Q: The target is a tRNA-guanine(15) transglycosylase-like domain-containing protein from Methanobacteriaceae.

Target sequence: MKNIKKIKSKNNNNKISWRQKSMIKIKSHDGPARLGQLDDTITPTVIDYKSVKKAECVKMPYKIQEEIAEEYVKQTIELAKNEENKDKYAVIQGAQYTDLRVKCAKELEKDGYTKLIFANSDELLRNPKELLDIIIACRENLNATTALYFPFAPTQMLAILTYIGIDIFDNSRAIYESQNNNLMTTTNVYPYENYRIAEDILEENINQLNFAIKEIQENIKNKTLRNLTEQKAATSPEAMTLHRLLDKNHGDYLLKYTQLY

Starting nanobody: QVQLVESGGALVQPGGSLRLSCAASGRTFSIGSTRWYRQAPGKEREWVAYITWSGDFKLYEDSVKGRFTISRDDARNTVYLQMNSLKPEDTAVYYCAARTRISTSNNYYWGQGTQVTVSS

Predicted structure:
Amino acid sequence: MKNIKKIKSKNNNNKISWRQKSMIKIKSHDGPARLGQLDDTITPTVIDYKSVKKAECVKMPYKIQEEIAEEYVKQTIELAKNEENKDKYAVIQGAQYTDLRVKCAKELEKDGYTKLIFANSDELLRNPKELLDIIIACRENLNATTALYFPFAPTQMLAILTYIGIDIFDNSRAIYESQNNNLMTTTNVYPYENYRIAEDILEENINQLNFAIKEIQENIKNKTLRNLTEQKAATSPEAMTLHRLLDKNHGDYLLKYTQLY
Amino acid sequence: QVQLVESGGALVQPGGSLRLSCAASGRTFSIGSTRWYRQAPGKEREWVAYITWSGDFKLYEDSVKGRFTISRDDARNTVYLQMNSLKPEDTAVYYCAARTRISTSNNYYWGQGTQVTVSS
Repeated sequence: MKNIKKIKSKNNNNKISWRQKSMIKIKSHDGPARLGQLDDTITPTVIDYKSVKKAECVKMPYKIQEEIAEEYVKQTIELAKNEENKDKYAVIQGAQYTDLRVKCAKELEKDGYTKLIFANSDELLRNPKELLDIIIACRENLNATTALYFPFAPTQMLAILTYIGIDIFDNSRAIYESQNNNLMTTTNVYPYENYRIAEDILEENINQLNFAIKEIQENIKNKTLRNLTEQKAATSPEAMTLHRLLDKNHGDYLLKYTQLY
Repeated sequence: QVQLVESGGALVQPGGSLRLSCAASGRTFSIGSTRWYRQAPGKEREWVAYITWSGDFKLYEDSVKGRFTISRDDARNTVYLQMNSLKPEDTAVYYCAARTRISTSNNYYWGQGTQVTVSS
């Protein structure tokens, strides 16, 4: 990593201060998955979704006409260009269109952003072919030090999303499932009828999420993450579908990294 | 039913240039976003270039950047791939794949391909 650009940050001293932009320092990898560090945090990691500061973007539905999506991507890029603080997260817009997502991500990176968020993450989870196409195309077209953040992922999906190159997850799905009285284990989501206080379920779901991410980190260190993704797929039809499509459609992406060991 | 027709494939010497065209058959299909692919003998089909319906966004595969230019002429309802500084490894059947401009799906319509051969 060369020449970290200084960026403006808010400072109580009424002076523009310059700080090092947050980039992932890659420590090791297992296939396309990376174990790294972002500031003082080991990645892959789970962050509090409420703490995320984002550059302004133009929100759009996941499924819209391509002409409208392109116009909103243009506006998103322009809004992000006008943001002075490039240490904020920037949002990869583009609806269901892989090429628009890649163009958006590349323009945001070119403009100085090093932490990018996938918009419409819940809809992507329900559209496994597009989820894989979009994440992988973005990862292949961005610098390795650019962090990718996938919001709202359930625990059973963390391993396979990490395996294809996601670095950052959040607690928003654990909060959502707790509010719906669902137990979110490291392998699946189940109704939980014995709890009436969402906060107790929330603490349990957060603990499960944190355990899942630590398990993933250890499997990257041990070069066994692929085995972990297969284990999670065994009990999750959604993860199994992703796993099958990943192998069917993205074998070259997976092989690209095996020679690095 | 929409059919795309590629044209302009030829035999050319290394260092030469060709312009490929992708046009829609029939009057009711307005070509939207368009991708060019190529497939060399015995190899998987690979993506080459992309242009949005407006023409404002373009993407290229790394091996063709600076040599290939994708463009569109909406008056002729045609997308072009200008290929300069051609190399033997550019030898392939070239396919265009396009969406209609009024599309809500990820489905692409494909042409049948045009052969480009780069050899002495």

A: Every structure and binding effect discussed here is a computer prediction, not a measurement.

Q: With residues numbered sequentially along each chain, do S54G, L59D and S105K together hurt the nanobody's binding?

A: Yes, predicted binding drops, so the start remains the running best. Binder Ser54 originally hydrogen-bonds to target Glu70, binder Leu59 rests against target Asp99 and Val102, and binder Ser105 has no stable partner. The candidate has no reliable pose. An aspartate beside target Asp99 could be repelled, but the three effects cannot be separated.

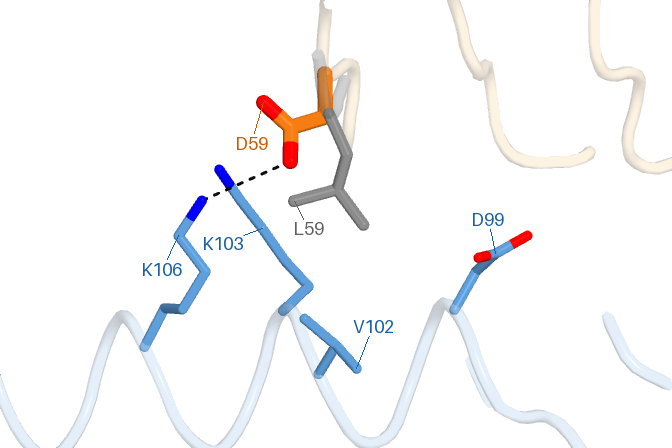
L59D is shown with the old side chain gray, the new one orange, and target Asp99, Val102, Lys103 and Lys106 blue. These views use one predicted model apiece and draw its polar contacts as dashes; the text follows the consensus of the predictions, so the two can differ.

Q: Do Y50H, S54I and R99L make it a weaker binder?

A: Yes, it is predicted to be weaker. In the running best, binder Tyr50 and Arg99 both engage target Glu66, while binder Ser54 bonds to target Glu70. Replacing these partners of acidic residues plausibly undermines binding, though the candidate's placement is uncertain.

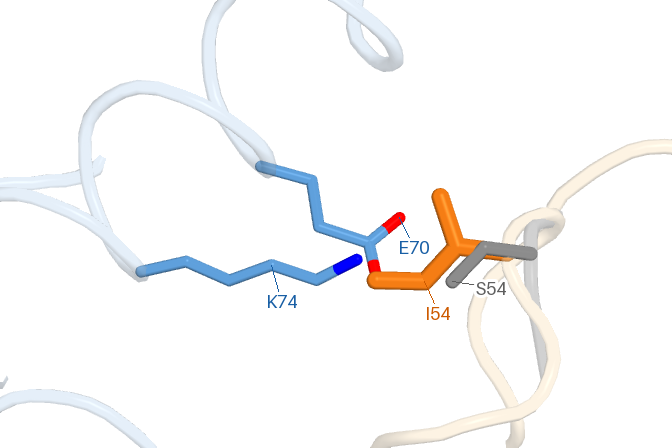
S54I is laid onto the earlier pose, beside target Glu70 and Lys74.

Q: Is Y50H alone tolerated without loss of affinity?

A: No, computed affinity falls. Binder Tyr50 hydrogen-bonds to target Glu66 and lies against target Asp99. The shorter histidine may be unable to reach both, but there is no dependable pose to confirm that.

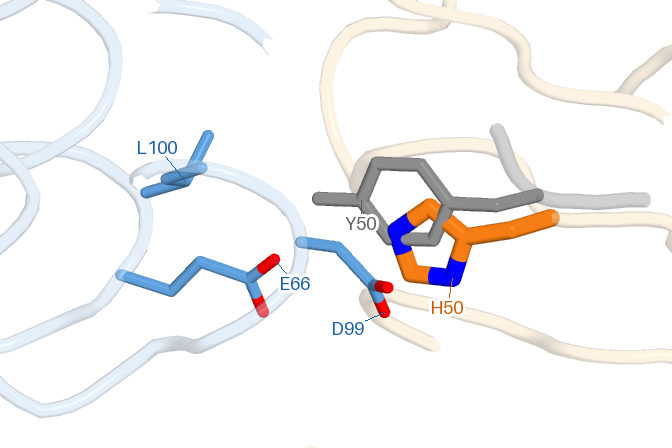
Y50H appears with target Glu66, Asp99 and Leu100.

Q: If the running best acquires S103F, which way does binding move?

A: Downward, by prediction. Binder Ser103 only grazes target Gln65, Glu66 and Tyr97, and the candidate cannot be placed with confidence. With little contact to lose, the likelier trouble is a lack of room for the ring.

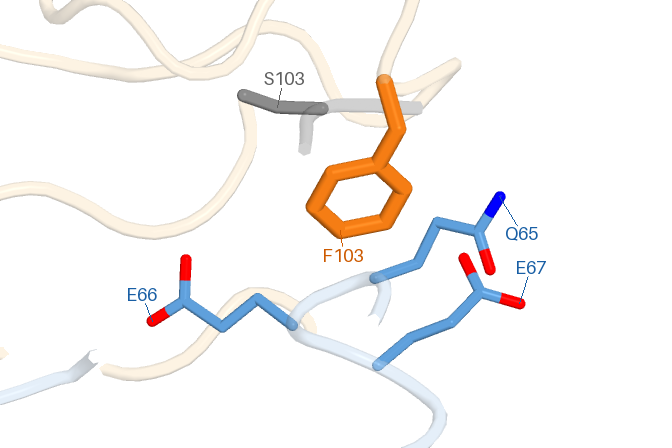
S103F appears with target Gln65, Glu66 and Glu67.

Q: I need a binder at least as good as the running best. Does I102F clear that bar?

A: Yes, its predicted binding is far stronger, and it becomes the running best. Binder Ile102 merely brushes target Gln65, whereas the phenylalanine lies against target Gln65 and Glu67 and makes backbone hydrogen bonds to both. Binder Arg101 also gains a salt bridge to target Glu67, and binder Tyr108 a hydrogen bond to target Asp99. The ring seems to seat the CDR3 loop so that its polar groups can engage.

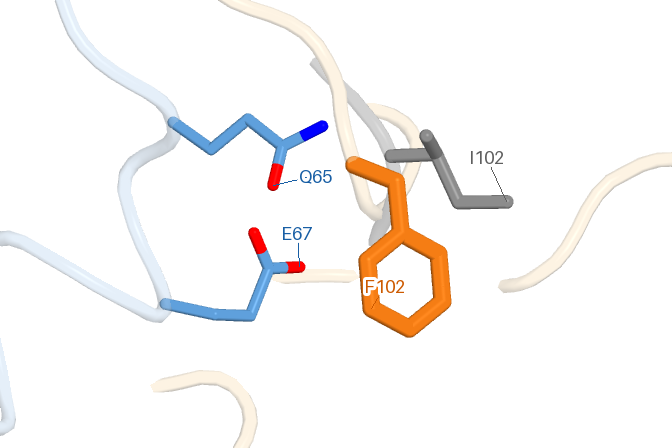
I102F appears with target Gln65 and Glu67.

Q: Does R99Y hurt binding?

A: Yes, modelled binding suffers badly. Binder Arg99 forms a salt bridge with target Glu66 and leans on target Tyr97. Tyrosine offers a flat surface but no positive charge, which may be why no convincing pose emerges.

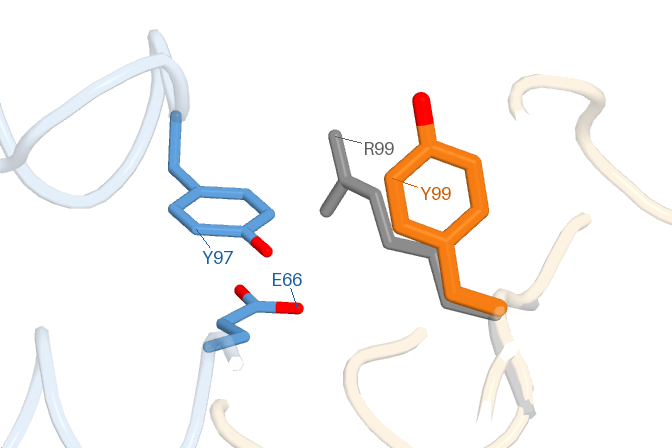
R99Y is laid onto the earlier pose, beside target Glu66 and Tyr97.

Q: Does W53P make this a weaker binder?

A: It is predicted to be stronger, in fact, and becomes the running best. Binder Trp53 touches target Glu67 and hydrogen-bonds to target Glu70; proline instead nestles against target Glu66 and Glu67. Binder Ser54 gains a backbone hydrogen bond to target Glu70 and a hydrogen bond to target Lys74, although binder Phe57 loses contact with target Leu100. Proline's rigidity may hold CDR2 in a favorable shape.

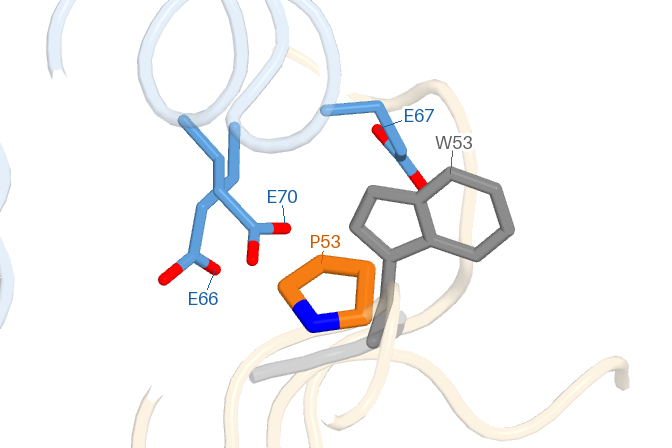
W53P appears with target Glu66, Glu67 and Glu70.

Q: Are T52V, R99F and S103R tolerated together?

A: No, much of the predicted affinity is lost, and the pose is unresolved. Valine lacks the hydroxyl that binder Thr52 offers target Glu70, and phenylalanine cannot replace binder Arg99's salt bridge to target Glu66. Arginine also adds bulk at binder position 103. Any of these could contribute.

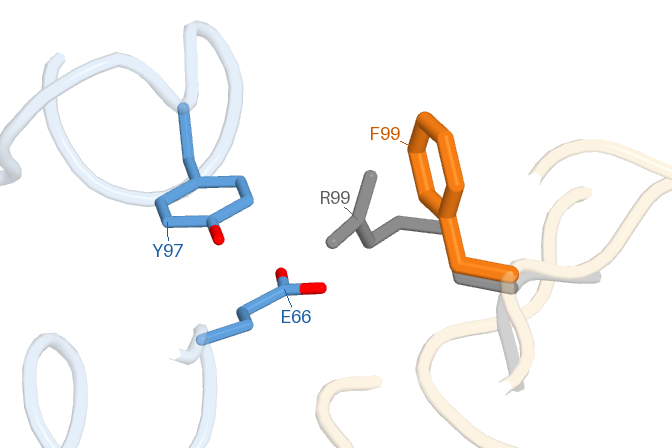
R99F is laid onto the earlier pose, beside target Glu66 and Tyr97.

Q: Suppose the running best acquires P53H. Where does binding go?

A: Down, the prediction says. Histidine restores the pattern seen with tryptophan, touching target Glu67 and hydrogen-bonding to target Glu70. Proline's contact with target Glu66 disappears, as does binder Ser54's backbone bond to target Glu70. That suggests loop shape matters more here than a side-chain hydrogen bond.

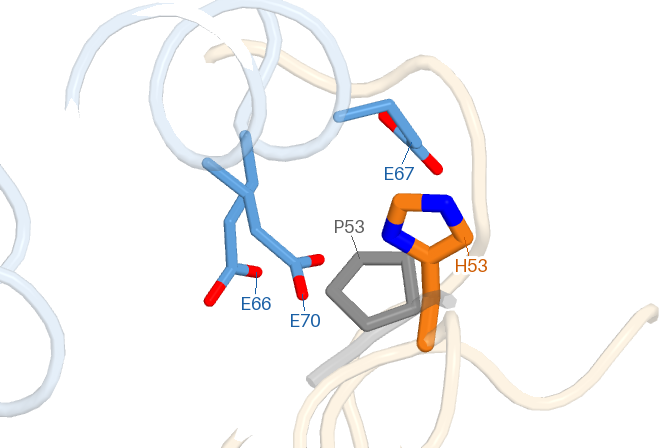
P53H appears with target Glu66, Glu67 and Glu70.

Q: Is F57I at least as good as the running best?

A: It roughly matches it in predicted binding, but is not carried forward. Binder Phe57 spreads across target Glu70, Val73, Lys74, Ile77 and Lys103, and isoleucine retains only the last. Binder Ser54 and Leu59 lose contacts too, so the contacts do not explain the even result.

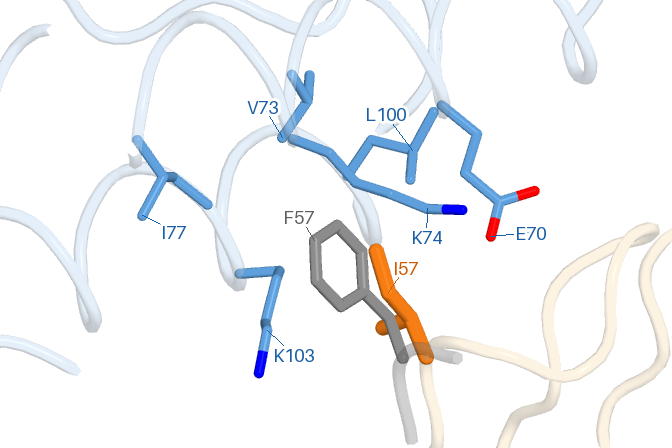
F57I appears with target Glu70, Val73, Lys74, Ile77, Leu100 and Lys103.

Q: Does F57S hurt binding?

A: Yes, computed binding falls sharply. Like isoleucine, serine keeps only target Lys103, but binder Leu59 now loses target Asp99 as well as Val102. Since isoleucine is tolerated, this spot between target helices probably needs hydrophobic bulk, though not necessarily a ring.

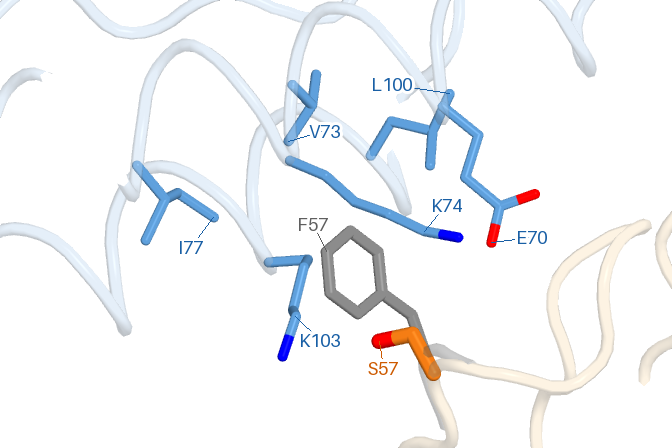
F57S appears with target Glu70, Val73, Lys74, Ile77, Leu100 and Lys103.

Q: I wonder whether S54Y makes a weaker binder.

A: Yes, a far weaker one by prediction. Binder Ser54 hydrogen-bonds to target Glu70 and Lys74. Tyrosine also has a hydroxyl, but carries it on a large ring that probably does not fit. No trustworthy pose is available to check this.

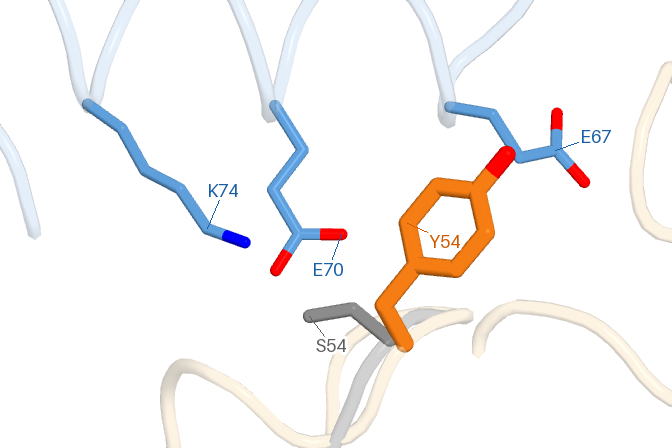
S54Y is laid onto the earlier pose, beside target Glu67, Glu70 and Lys74.

Q: Are K58T, T100Q and S103T tolerated without loss of affinity?

A: Yes, predicted affinity even improves, and all three enter the running best. Before and after, binder position 58 only skims target Lys103, position 100 has no lasting contact, and position 103 grazes target Ile64, Gln65, Glu66 and Tyr97. Binder Glu44 now approaches target Asp252, an unpromising pairing of like charges. The contacts do not explain the gain, and no single replacement can take the credit.

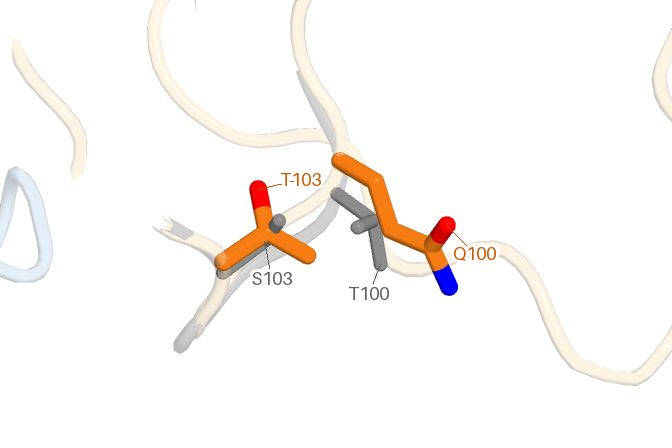
S103T and T100Q are shown, with no target residue close enough to draw.

Q: If the running best acquires Y50F, S54G and F102L, which way does binding move?

A: It is expected to fall. At binder position 50, phenylalanine still meets target Asp99 but loses the hydrogen bond to target Glu66. Binder Gly54 keeps only the backbone bond to target Glu70, while binder Leu102 preserves the backbone bonds to target Gln65 and Glu67. The missing hydroxyls are plausible causes, though neither is isolated.

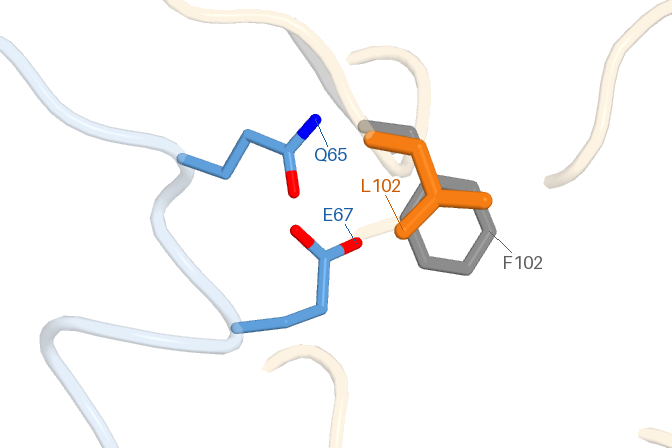
F102L appears with target Gln65 and Glu67.

Q: Does F102Y meet the bar set by the running best?

A: Yes, modelled binding is about equal, and the running best keeps Phe102. Either residue rests on target Glu67 and makes backbone hydrogen bonds to target Gln65 and Glu67. The added hydroxyl finds no new partner.

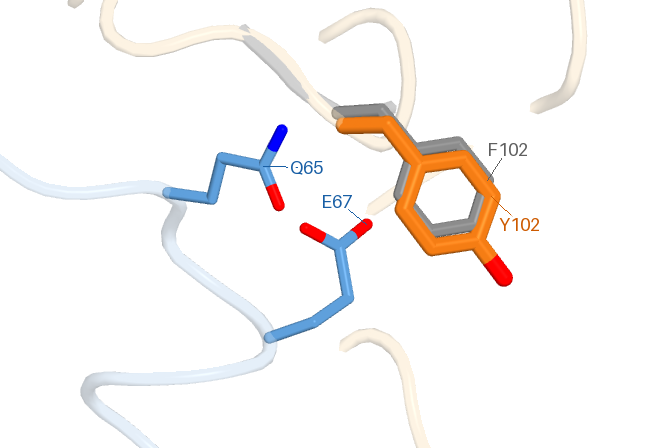
F102Y appears with target Gln65 and Glu67.

Q: Do Y50N, T52K and F102N hurt binding?

A: Yes, the predicted loss is large, and the candidate has no settled pose. Binder Tyr50, Thr52 and Phe102 engage target Glu66, Glu70 and Glu67, respectively. The asparagines may be too small to stand in for the rings, and lysine too long despite its suitable charge, but their effects are entangled.

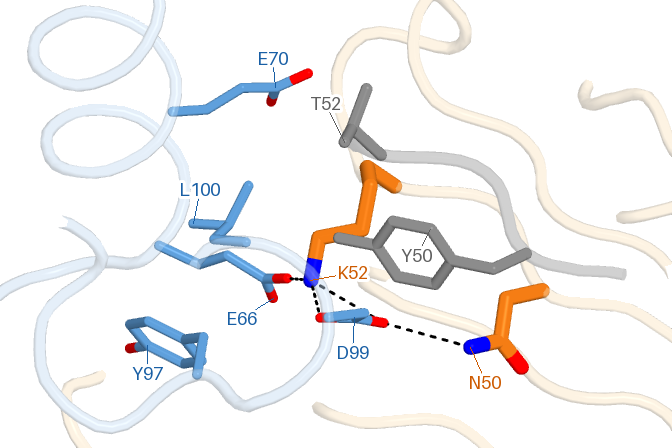
T52K and Y50N appear with target Glu66, Glu70, Tyr97, Asp99 and Leu100.

Q: Does N107D make this a weaker binder?

A: Not weaker, just about equivalent in the prediction, so the running best stays. Neither asparagine nor aspartate at binder position 107 holds a steady contact with the target, which fits the flat result.

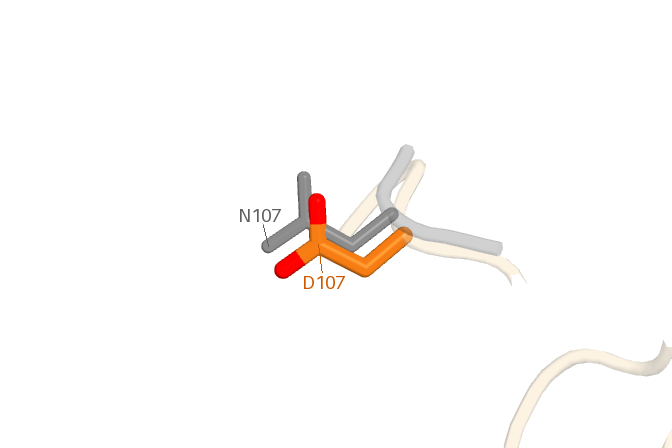
N107D is shown, with no target residue close enough to draw.

Q: Which design is best overall?

A: The one carrying W53P, K58T, T100Q, I102F and S103T. It is predicted to bind far better than the start, with a confidently modelled interface.

Final sequence: QVQLVESGGALVQPGGSLRLSCAASGRTFSIGSTRWYRQAPGKEREWVAYITPSGDFTLYEDSVKGRFTISRDDARNTVYLQMNSLKPEDTAVYYCAARQRFTTSNNYYWGQGTQVTVSS

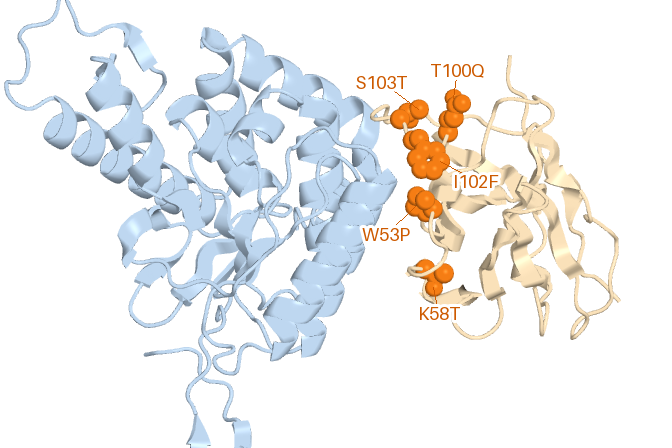
The whole final complex shows the target pale blue, the binder pale orange, and side chains that differ from the start as orange spheres.

Q: What does this target want from a binder?

A: The predictions favor hydrogen-bond donors and well-placed positive charges facing its acidic helices. Binder Ser33, Tyr50 and Arg99 meet target Glu66, and binder Thr52 and Ser54 meet target Glu70. Binder Arg101 and Arg35 form salt bridges with target Glu67 and Asp99, respectively.

Around that polar network, they favor proline at binder position 53, a sizeable hydrophobic residue such as phenylalanine or isoleucine at 57, and phenylalanine or tyrosine at 102. Threonines at 58 and 103 with glutamine at 100 are favored as a set.

They disfavor trading the binder's Arg99 for an uncharged residue, shortening its Tyr50, putting serine at 57, or placing bulky side chains at 54 or 103.